Target, taurine dioxygenase from Halalkalibaculum roseum: MLYDDAGFIKEFTDAASDSFSQFAERYEKYLLERNETEFRKAGHKIKPVALMIGVNEVVEEYEHAKKLLHNNEPDRKLRKSAEKIRNITEHVISELQDLQE

Starting antibody Fv, numbered sequentially along each chain: VH: DVQLQESGPSLVKPSQTLSLTCSVTGDSITRDRWSWIRKFPGNRLEYMGYVNSRGKAAYNPSLKSRISITRDTSKNQYYLDLNSVTTEDTATYYCANLRNSYWGQGTLVTVSA VL: DIVLTQSPATLSVTPGNSVSLSCRASQSVDRPLHWYQQKSHESPRLLIKFASYLMSGIPSRFSGSGSGTDFTLSINSVETEDFGMYFCQQGRTRIPTFGGGTKLEIK

Predicted structure:
């Protein structure tokens, strides 16, 4: 039996897109709240997806932001990190959508 | 500093092809999605389509039989061709990159006999 | 196709008062719901991304809320510079769609 590869790609890319959208929201919320516990949960949830599709930039910025929290850096640096993650994840989501073609 | 600038005719006759150019400076069109969006009289916005980082286009289904979006990376330009226009295609046409909120100033194209 | 229905179509307000603009989607868009302002003879200006993220340079009197299908743009203490058209736009689907707009005008 031949499976519909287009259906699988759509299902996977939709799920990955939802994961990245949720990640960007949780990243910003918990980073700015300095809630390290929930911030790490968000990072641990996205890492497998990010590694699977080869988006190392997300993981790198997440690791950088953990250092920002550890060093008690000012809010402006946390906001810059959150904005960077929103831009990266929006780009990732658009590339995932374009794979459905 | 990123700038998008629409260029092309301001008047097109019915049944002709509307052709517009977006010239982009300050960023490369080889990355991300680059879009055409139009605003009708009465302030309704319609997303027309985009060309992506790989040069592939995607279109609003309502326009699919009439629209073509292409690019020339050596000129850092992308293009809109809308075939078989009618007076209902009269609108202000924008080129845009939605992710970064880059918009051209818009160009009014009137379709009239 | 995700249809965005904005209400009201026109909203008359006295400067200093607060308003809420509604955007409802025909099916869930989750969080990629964005808000634009467009004044006469200008290009759209992005105010809010992802339902609630206020863009840099936008006054703090603007805020957004909602998820799924029901979204709200709020303007606390409207100023005269705020009059114009407001559009929502969904980014959930490959081809985005815009709402029909709300005209904010002086009462």
């Amino acid at each position: 039996m031949l499976y519909d590869d287009a259906g699988f790609i759509k299902e996977f890319t939709d799920a990955a897109s939802d994961s990245f959208s949720q990640f960007a929201e949780r990243y910003e919320k918990y980073l700015l709240e300095r809630n390290e516990t929930e911030f790490r949960k968000a990072g641990h949830k996205i890492k497998p997806v990010a590694l699977m599709i080869g988006v190392n930039e997300v993981v790198e910025e997440y690791e950088h932001a953990k250092k920002l929290l550890h060093n008690n850096e000012p809010d402006r640096k946390l906001r810059k990190s959150a904005e960077k993650i929103r831009n990266i994840t929006e780009h990732v989501i658009s590339e995932l959508q374009d794979l459905q073609e | 500093d990123v700038q998008l600038q629409e260029s092309g005719p301001s008047l097109v006759k019915p049944s002709q092809t509307l052709s517009l150019t977006c010239s982009v400076t300050g960023d490369s069109i080889t990355r991300d999605r680059w879009s055409w969006i139009r605003k009708f009289p009465g302030n309704r916005l319609e997303y027309m389509g985009y060309v992506n980082s790989r040069g592939k286009a995607a279109y609003n289904p309502s326009l699919k039989s009439r629209i073509s979006i292409t690019r020339d990376t050596s000129k850092n330009q992308y293009y809109l061709d809308l075939n078989s226009v009618t007076t209902e295609d009269t609108a202000t046409y924008y080129c845009a990159n939605l992710r970064n909120s880059y918009w051209g100033q818009g160009t009014l194209v009137t379709v009239s006999a | 196709d995700i249809v965005l229905t904005q209400s009201p179509a026109t909203l008359s307000v006295t400067p200093g008062n607060s308003v809420s603009l509604s955007c409802r989607a025909s099916q869930s868009v989750d969080r990629p719901l964005h808000w634009y302002q467009q004044k006469s003879h200008e290009s759209p200006r992005l105010l809010i991304k992802f339902a609630s993220y206020l863009m840099s340079g936008i006054p703090s009197r603007f805020s957004g809320s909602g998820s799924g299908t029901d979204f709200t743009l709020s303007i606390n203490s409207v100023e005269t510079e705020d009059f114009g058209m407001y559009f929502c736009q969904q980014g959930r689907t490959r081809i985005p769609t815009f709402g029909g707009g709300t005209k904010l005008e002086i009462k």

All structures and effects on binding were computed rather than measured.

## Variant 1

Heavy-chain K56R was predicted to leave the stability of the complex essentially unchanged. Neither lysine nor arginine at this CDR-H2 position made a consistent contact with the target, and the starting design remained the current lead.

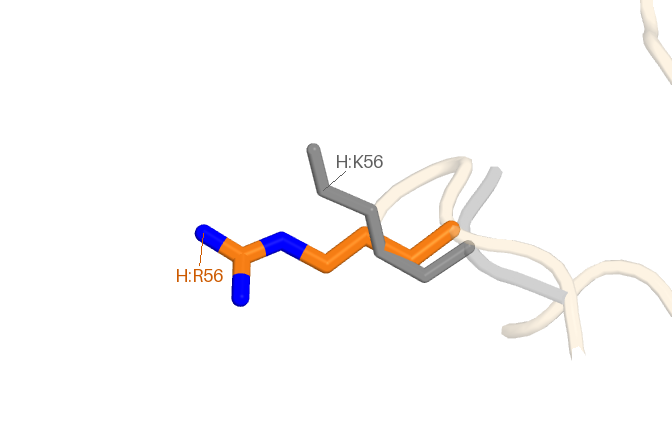
Heavy-chain K56R, with the old side chain in gray and the new in orange; target residues, blue in other close-ups, are too distant to appear. Only one of the repeated predictions is pictured each time, with dashes for its possible hydrogen bonds; some don't hold up in repeat predictions, and the text doesn't count them.

## Variant 2

Heavy-chain N52S was predicted to stabilize the complex and became the current lead. This CDR-H2 residue lost its hydrogen bond to target D98 but still rested against it. Elsewhere, the heavy-chain R31 backbone gained a hydrogen bond to target H91, and heavy-chain R54 met target L99. The smaller serine may have let the loops settle closer, although heavy-chain D32 also approached the like-charged target E95.

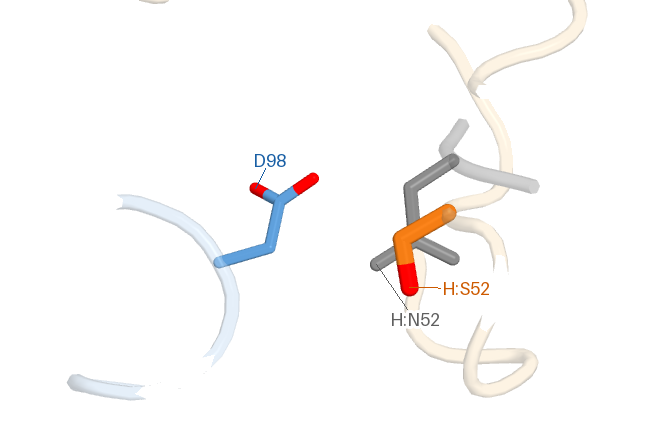
Heavy-chain N52S beside target D98.

## Variant 3

The pair heavy-chain S53G/light-chain L54Q was predicted to destabilize the complex strongly. Heavy-chain S53, in CDR-H2, had hydrogen-bonded to target E95, whereas light-chain L54, in CDR-L2, had no persistent contact. The variant could not be placed reliably on the target. Loss of the serine hydroxyl was a plausible cause, but the mutations were not separated.

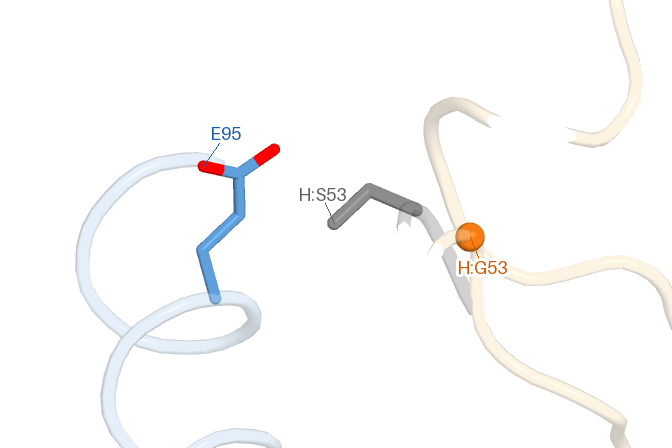
Heavy-chain S53G beside target E95.

## Variant 4

Heavy-chain K56H/light-chain H34N was predicted to destabilize the complex markedly. Heavy-chain residue 56 grazed target E101 before and after, while light-chain residue 34, in CDR-L1, lost a marginal contact with target E90. The hydrogen bond from heavy-chain R99 to target H91 and the salt bridge from light-chain R31 to target E28 also disappeared, suggesting an indirect effect of one or both mutations.

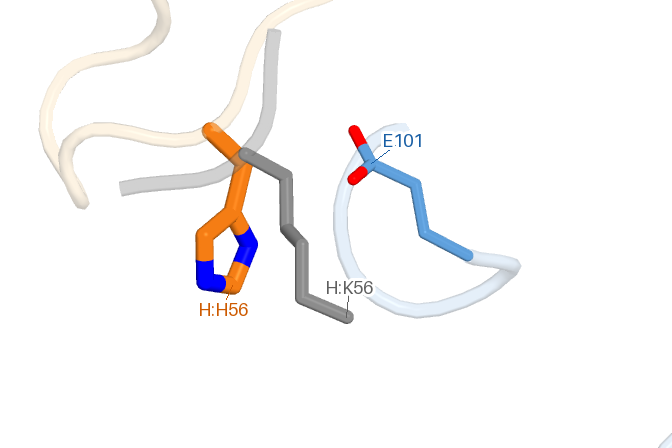
Heavy-chain K56H beside target E101.

## Variant 5

Heavy-chain R99L, in CDR-H3, was predicted to destabilize the complex. Leucine preserved the packing against target E90 and H91 but could not reproduce arginine's hydrogen bond to H91. That histidine also lost its bond to the heavy-chain R31 backbone and gained one to heavy-chain D32. Nonpolar contact apparently replaced only part of what arginine supplied.

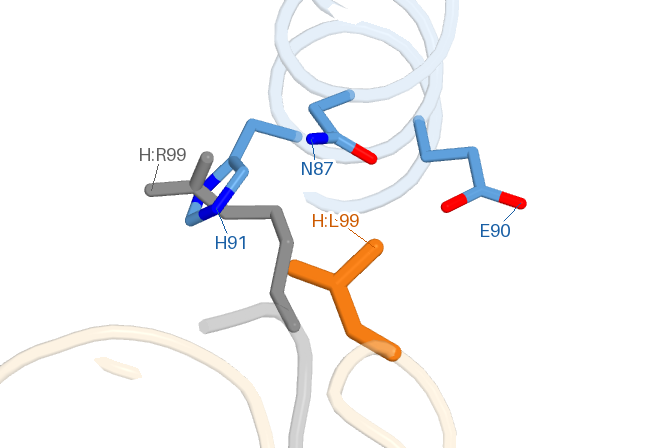
Heavy-chain R99L with target N87, E90 and H91.

## Variant 6

For heavy-chain S53N, the prediction was a strongly destabilized complex. Serine had hydrogen-bonded to target E95, and no dependable binding mode emerged with asparagine. Because an amide can also donate hydrogen bonds, the site appeared to depend on serine's size or geometry.

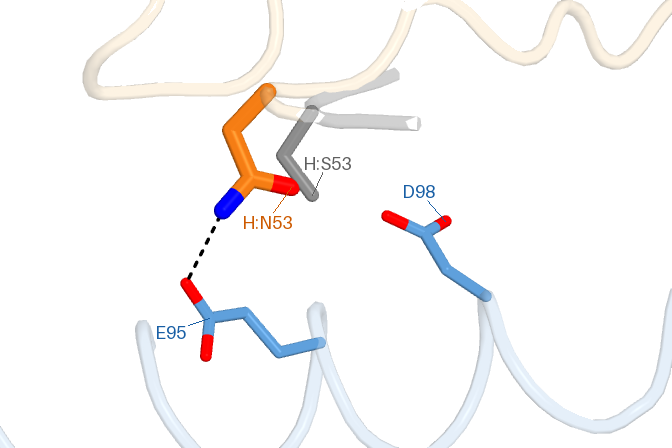
Heavy-chain S53N with target E95 and D98.

## Variant 7

Together, heavy-chain N100S/light-chain Y53R were predicted to destabilize the complex severely. Heavy-chain N100, in CDR-H3, had only brushed target N87, as light-chain Y53, in CDR-L2, had brushed target E28. The variant's position on the target was uncertain, and these faint contacts did not explain so large a change.

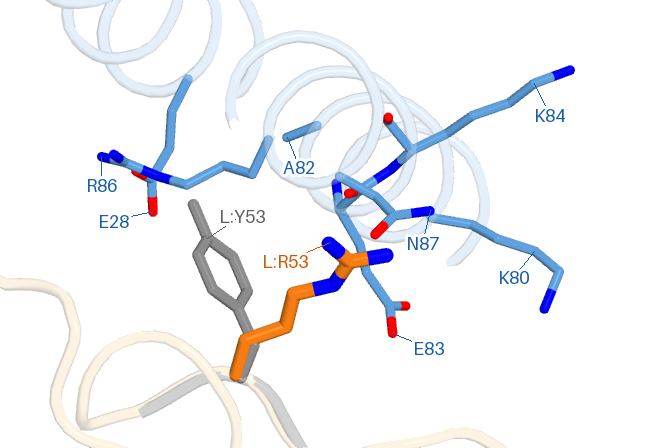
Light-chain Y53R, superimposed on the earlier design's pose, with target E28, K80, A82, E83, K84, R86 and N87.

## Variant 8

Heavy-chain S53D was predicted to destabilize the complex greatly, and no reliable bound structure was obtained. Aspartate would replace the hydroxyl bonded to target E95 with a negative charge. Repulsion may have contributed, although neutral asparagine had also been poorly tolerated.

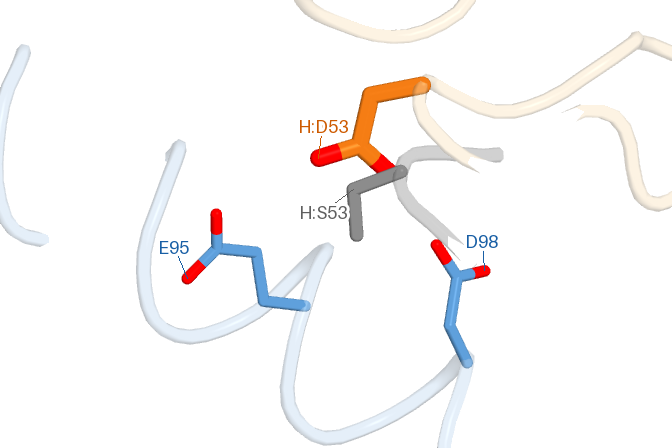
Heavy-chain S53D with target E95 and D98.

## Variant 9

Heavy-chain N100S/light-chain Y53K was predicted to destabilize the complex strongly. Heavy-chain S100 no longer reached target N87. Light-chain K53 formed a salt bridge with target E28 but lay near the positive target R86. Light-chain R31 lost its own bridge to E28 and settled against target E25, and heavy-chain R99 lost its hydrogen bond to target H91. A positive charge may suit this mixed-charge patch poorly, but N100S accompanied both basic replacements and could also have been responsible.

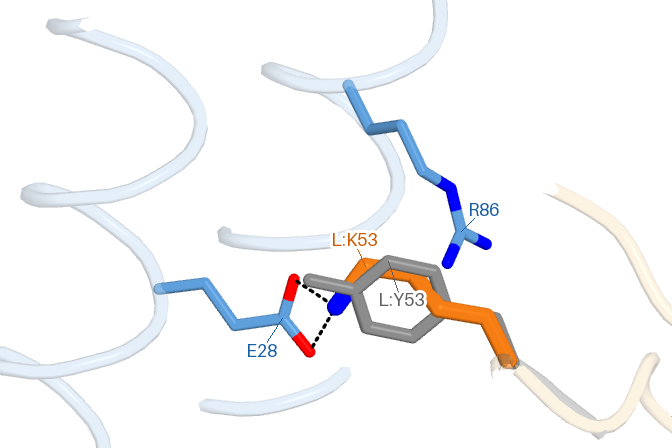
Light-chain Y53K with target E28 and R86, the old binder superimposed on the new pose.

## Variant 10

Introducing heavy-chain N100Y was predicted to destabilize the complex. The faint contact with target N87 vanished, as did the hydrogen bond between the heavy-chain R31 backbone and target H91. The aromatic ring added bulk without finding a lasting partner on the target.

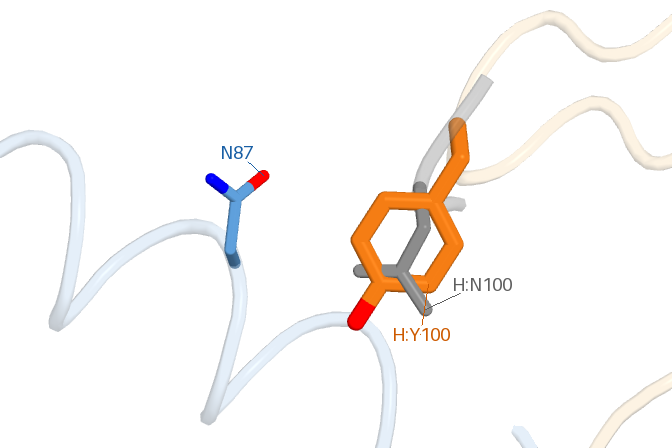
Heavy-chain N100Y beside target N87.

## Variant 11

Heavy-chain S53A was predicted to destabilize the complex severely and left the binding mode unresolved. Alanine is close to serine in size but lacks the hydroxyl, making this the clearest indication that the hydrogen bond to target E95 mattered.

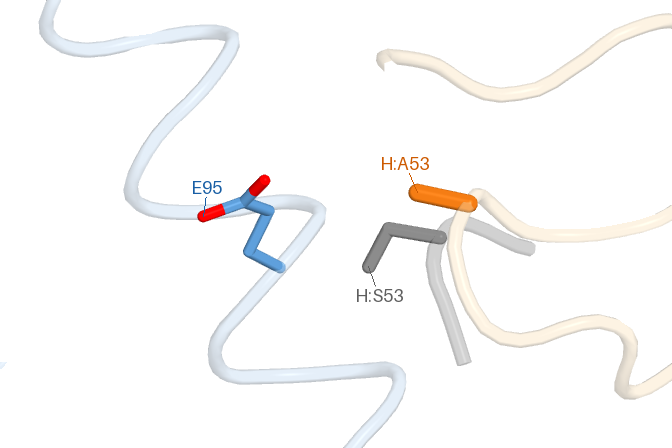
Heavy-chain S53A beside target E95.

## Variant 12

With heavy-chain D32Y/R54N, a large destabilization was predicted. The mutations removed a CDR-H1 negative charge near target E95, along with the CDR-H2 arginine that lay against target L99. Tyrosine's bulk or the lost packing may have outweighed any relief of repulsion, but no trustworthy model of the complex was available to distinguish these explanations.

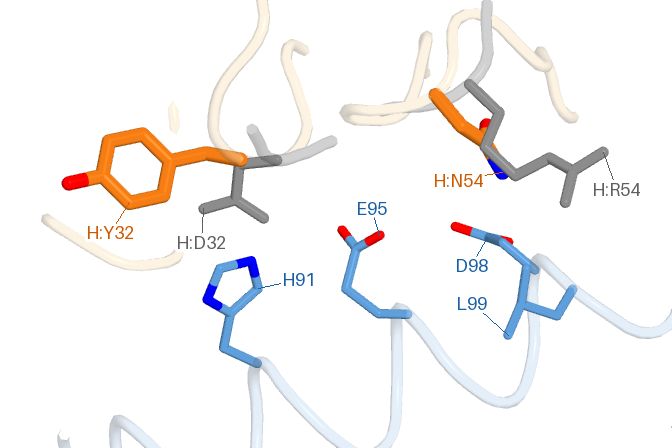
Heavy-chain D32Y/R54N, superimposed on the earlier design's pose, with target H91, E95, D98 and L99.

## Variant 13

Light-chain Y53S was predicted to stabilize the complex and joined heavy-chain N52S in the current lead. Where tyrosine had merely skimmed target E28, serine hydrogen-bonded to target R86. A neutral hydroxyl can engage arginine without charge repulsion, and this bond apparently outweighed the loss of the salt bridge between light-chain R31 and target E28.

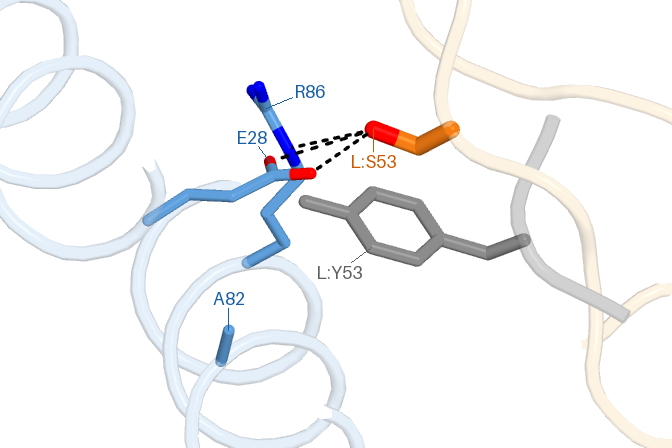
Light-chain Y53S with target E28, A82 and R86.

## Variant 14

Light-chain D30Q, in CDR-L1, was predicted to destabilize the complex markedly. Aspartate had made no sustained target contact, and glutamine only grazed target D18. The light-chain R92 backbone gained a hydrogen bond to target Q97, but heavy-chain R31 lost its backbone bond to target H91, and heavy-chain Y50 its packing against target D98. These distant changes suggested a shift in how the Fv sat.

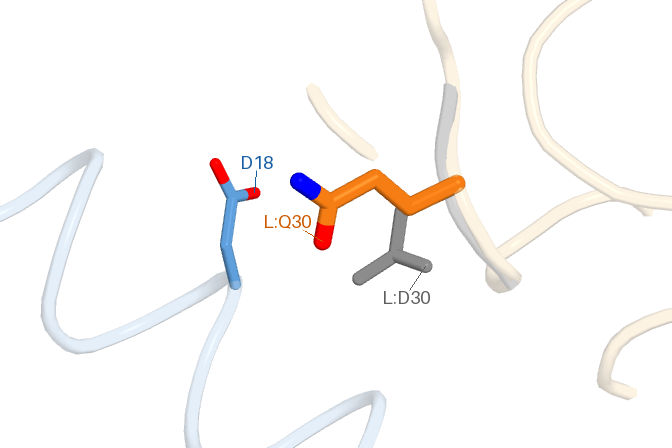
Light-chain D30Q with target D18, the old binder superimposed on the new pose.

## Variant 15

Heavy-chain N100Q was predicted to destabilize the complex. In the current lead, the asparagine hydrogen-bonded to target N87, whereas glutamine made no consistent contact. Its extra methylene probably carried the amide out of position.

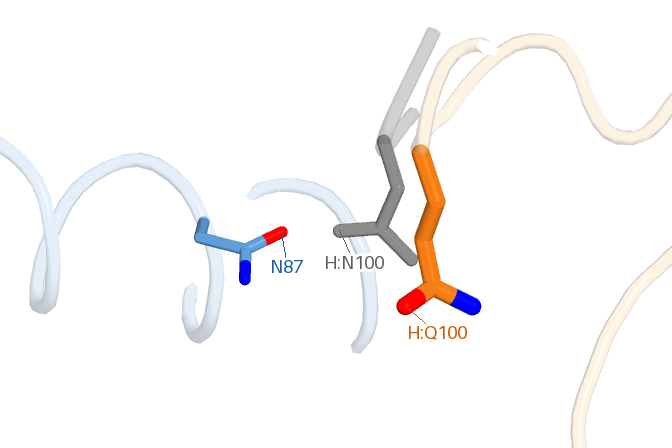
Heavy-chain N100Q beside target N87.

## Variant 16

The double mutation heavy-chain S52T/S53D was predicted to destabilize the complex greatly. Heavy-chain S52 had rested against target D98 while S53 bonded to target E95, and the variant could not be positioned with confidence. S53D alone had already been highly unfavorable, so the effect of threonine remained unknown.

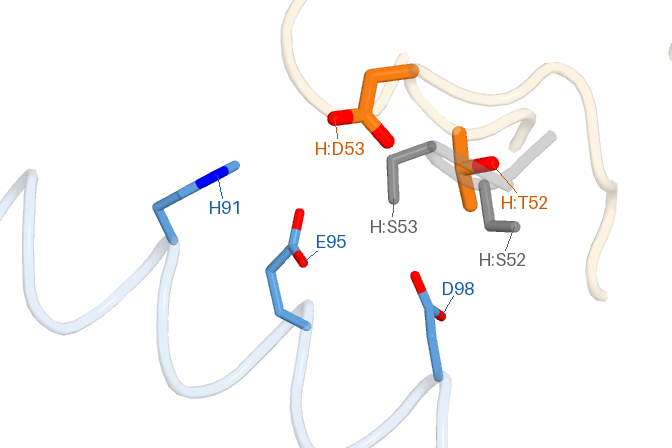
Heavy-chain S52T/S53D with target H91, E95 and D98.

## Variant 17

Heavy-chain R99L, now in the lead carrying light-chain Y53S, was predicted to destabilize the complex strongly. Leucine again lay against target E90 and H91, but forfeited hydrogen bonds to target H91 and to the side chain and backbone of target N87. H91 again exchanged the heavy-chain R31 backbone for heavy-chain D32 as a partner. Heavy-chain N100 also lost its bond to N87, and light-chain R94 its packing against target Q97. This more extensive polar network may explain why the penalty exceeded that in variant 5.

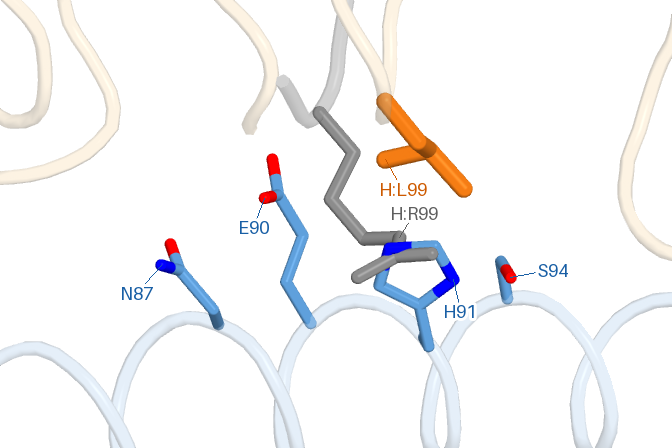
Heavy-chain R99L with target N87, E90, H91 and S94.

## Variant 18

Light-chain R31K/S53F was predicted to stabilize the complex, and both mutations were retained. In CDR-L1, lysine turned a marginal contact with target E25 into close packing and a salt bridge. Phenylalanine gave up the hydrogen bond to target R86 and lay against target E28, A82 and E83, where its ring could cover the alanine methyl and glutamate methylenes. E83 also gained packing from light-chain M55 and a hydrogen bond from the light-chain S56 backbone. Neither mutation was tested alone, so the gain belonged to the pair.

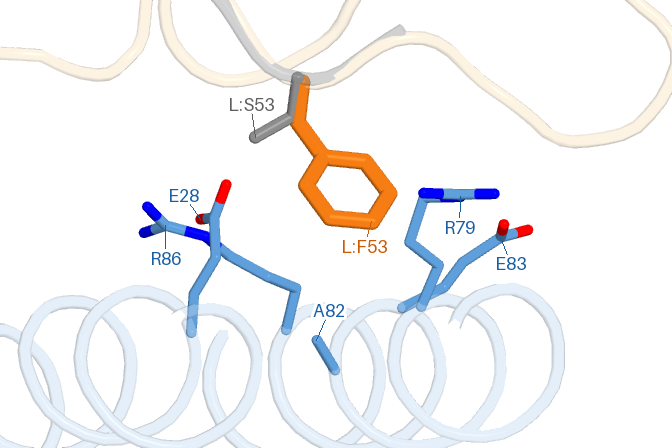
Light-chain S53F with target E28, R79, A82, E83 and R86.

## Final design and target preferences

Variant 18 was the best design overall, with a predicted complex far more stable than that of the starting Fv. Its net mutations were heavy-chain N52S and light-chain R31K/Y53F.

Final sequence: VH: DVQLQESGPSLVKPSQTLSLTCSVTGDSITRDRWSWIRKFPGNRLEYMGYVSSRGKAAYNPSLKSRISITRDTSKNQYYLDLNSVTTEDTATYYCANLRNSYWGQGTLVTVSA VL: DIVLTQSPATLSVTPGNSVSLSCRASQSVDKPLHWYQQKSHESPRLLIKFASFLMSGIPSRFSGSGSGTDFTLSINSVETEDFGMYFCQQGRTRIPTFGGGTKLEIK

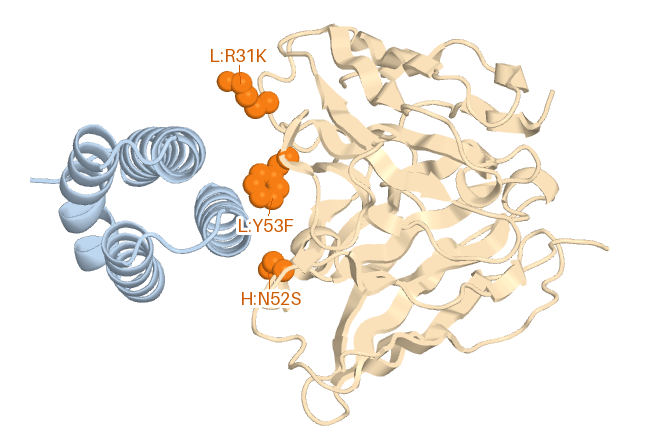
The final complex, with the target in pale blue, the binder in pale orange and side chains that differ from the start as orange spheres.

The predictions favored hydrogen-bond donors and basic side chains along the target's acidic, largely helical stretch from E83 to E101. The clearest preferences were in the heavy chain: serine at 53 for target E95, arginine at 99 for target N87, E90 and H91, asparagine at 100 for target N87, and a compact serine at 52 beside target D98. Heavy-chain R33 and Y50 and light-chain R94 also engaged D98, and light-chain K49 paired with target E90, although these positions were never varied.

In the light chain, the predictions favored an uncharged residue at 53, either serine bonding to target R86 or, better, phenylalanine combined with a lysine at 31 that bridged to target E25. They disfavored replacing heavy-chain S53, putting leucine at heavy-chain 99, enlarging heavy-chain N100 and, at least alongside heavy-chain N100S, placing a positive charge at light-chain 53. They also favored keeping light-chain D30, even though it made no lasting contact with the target.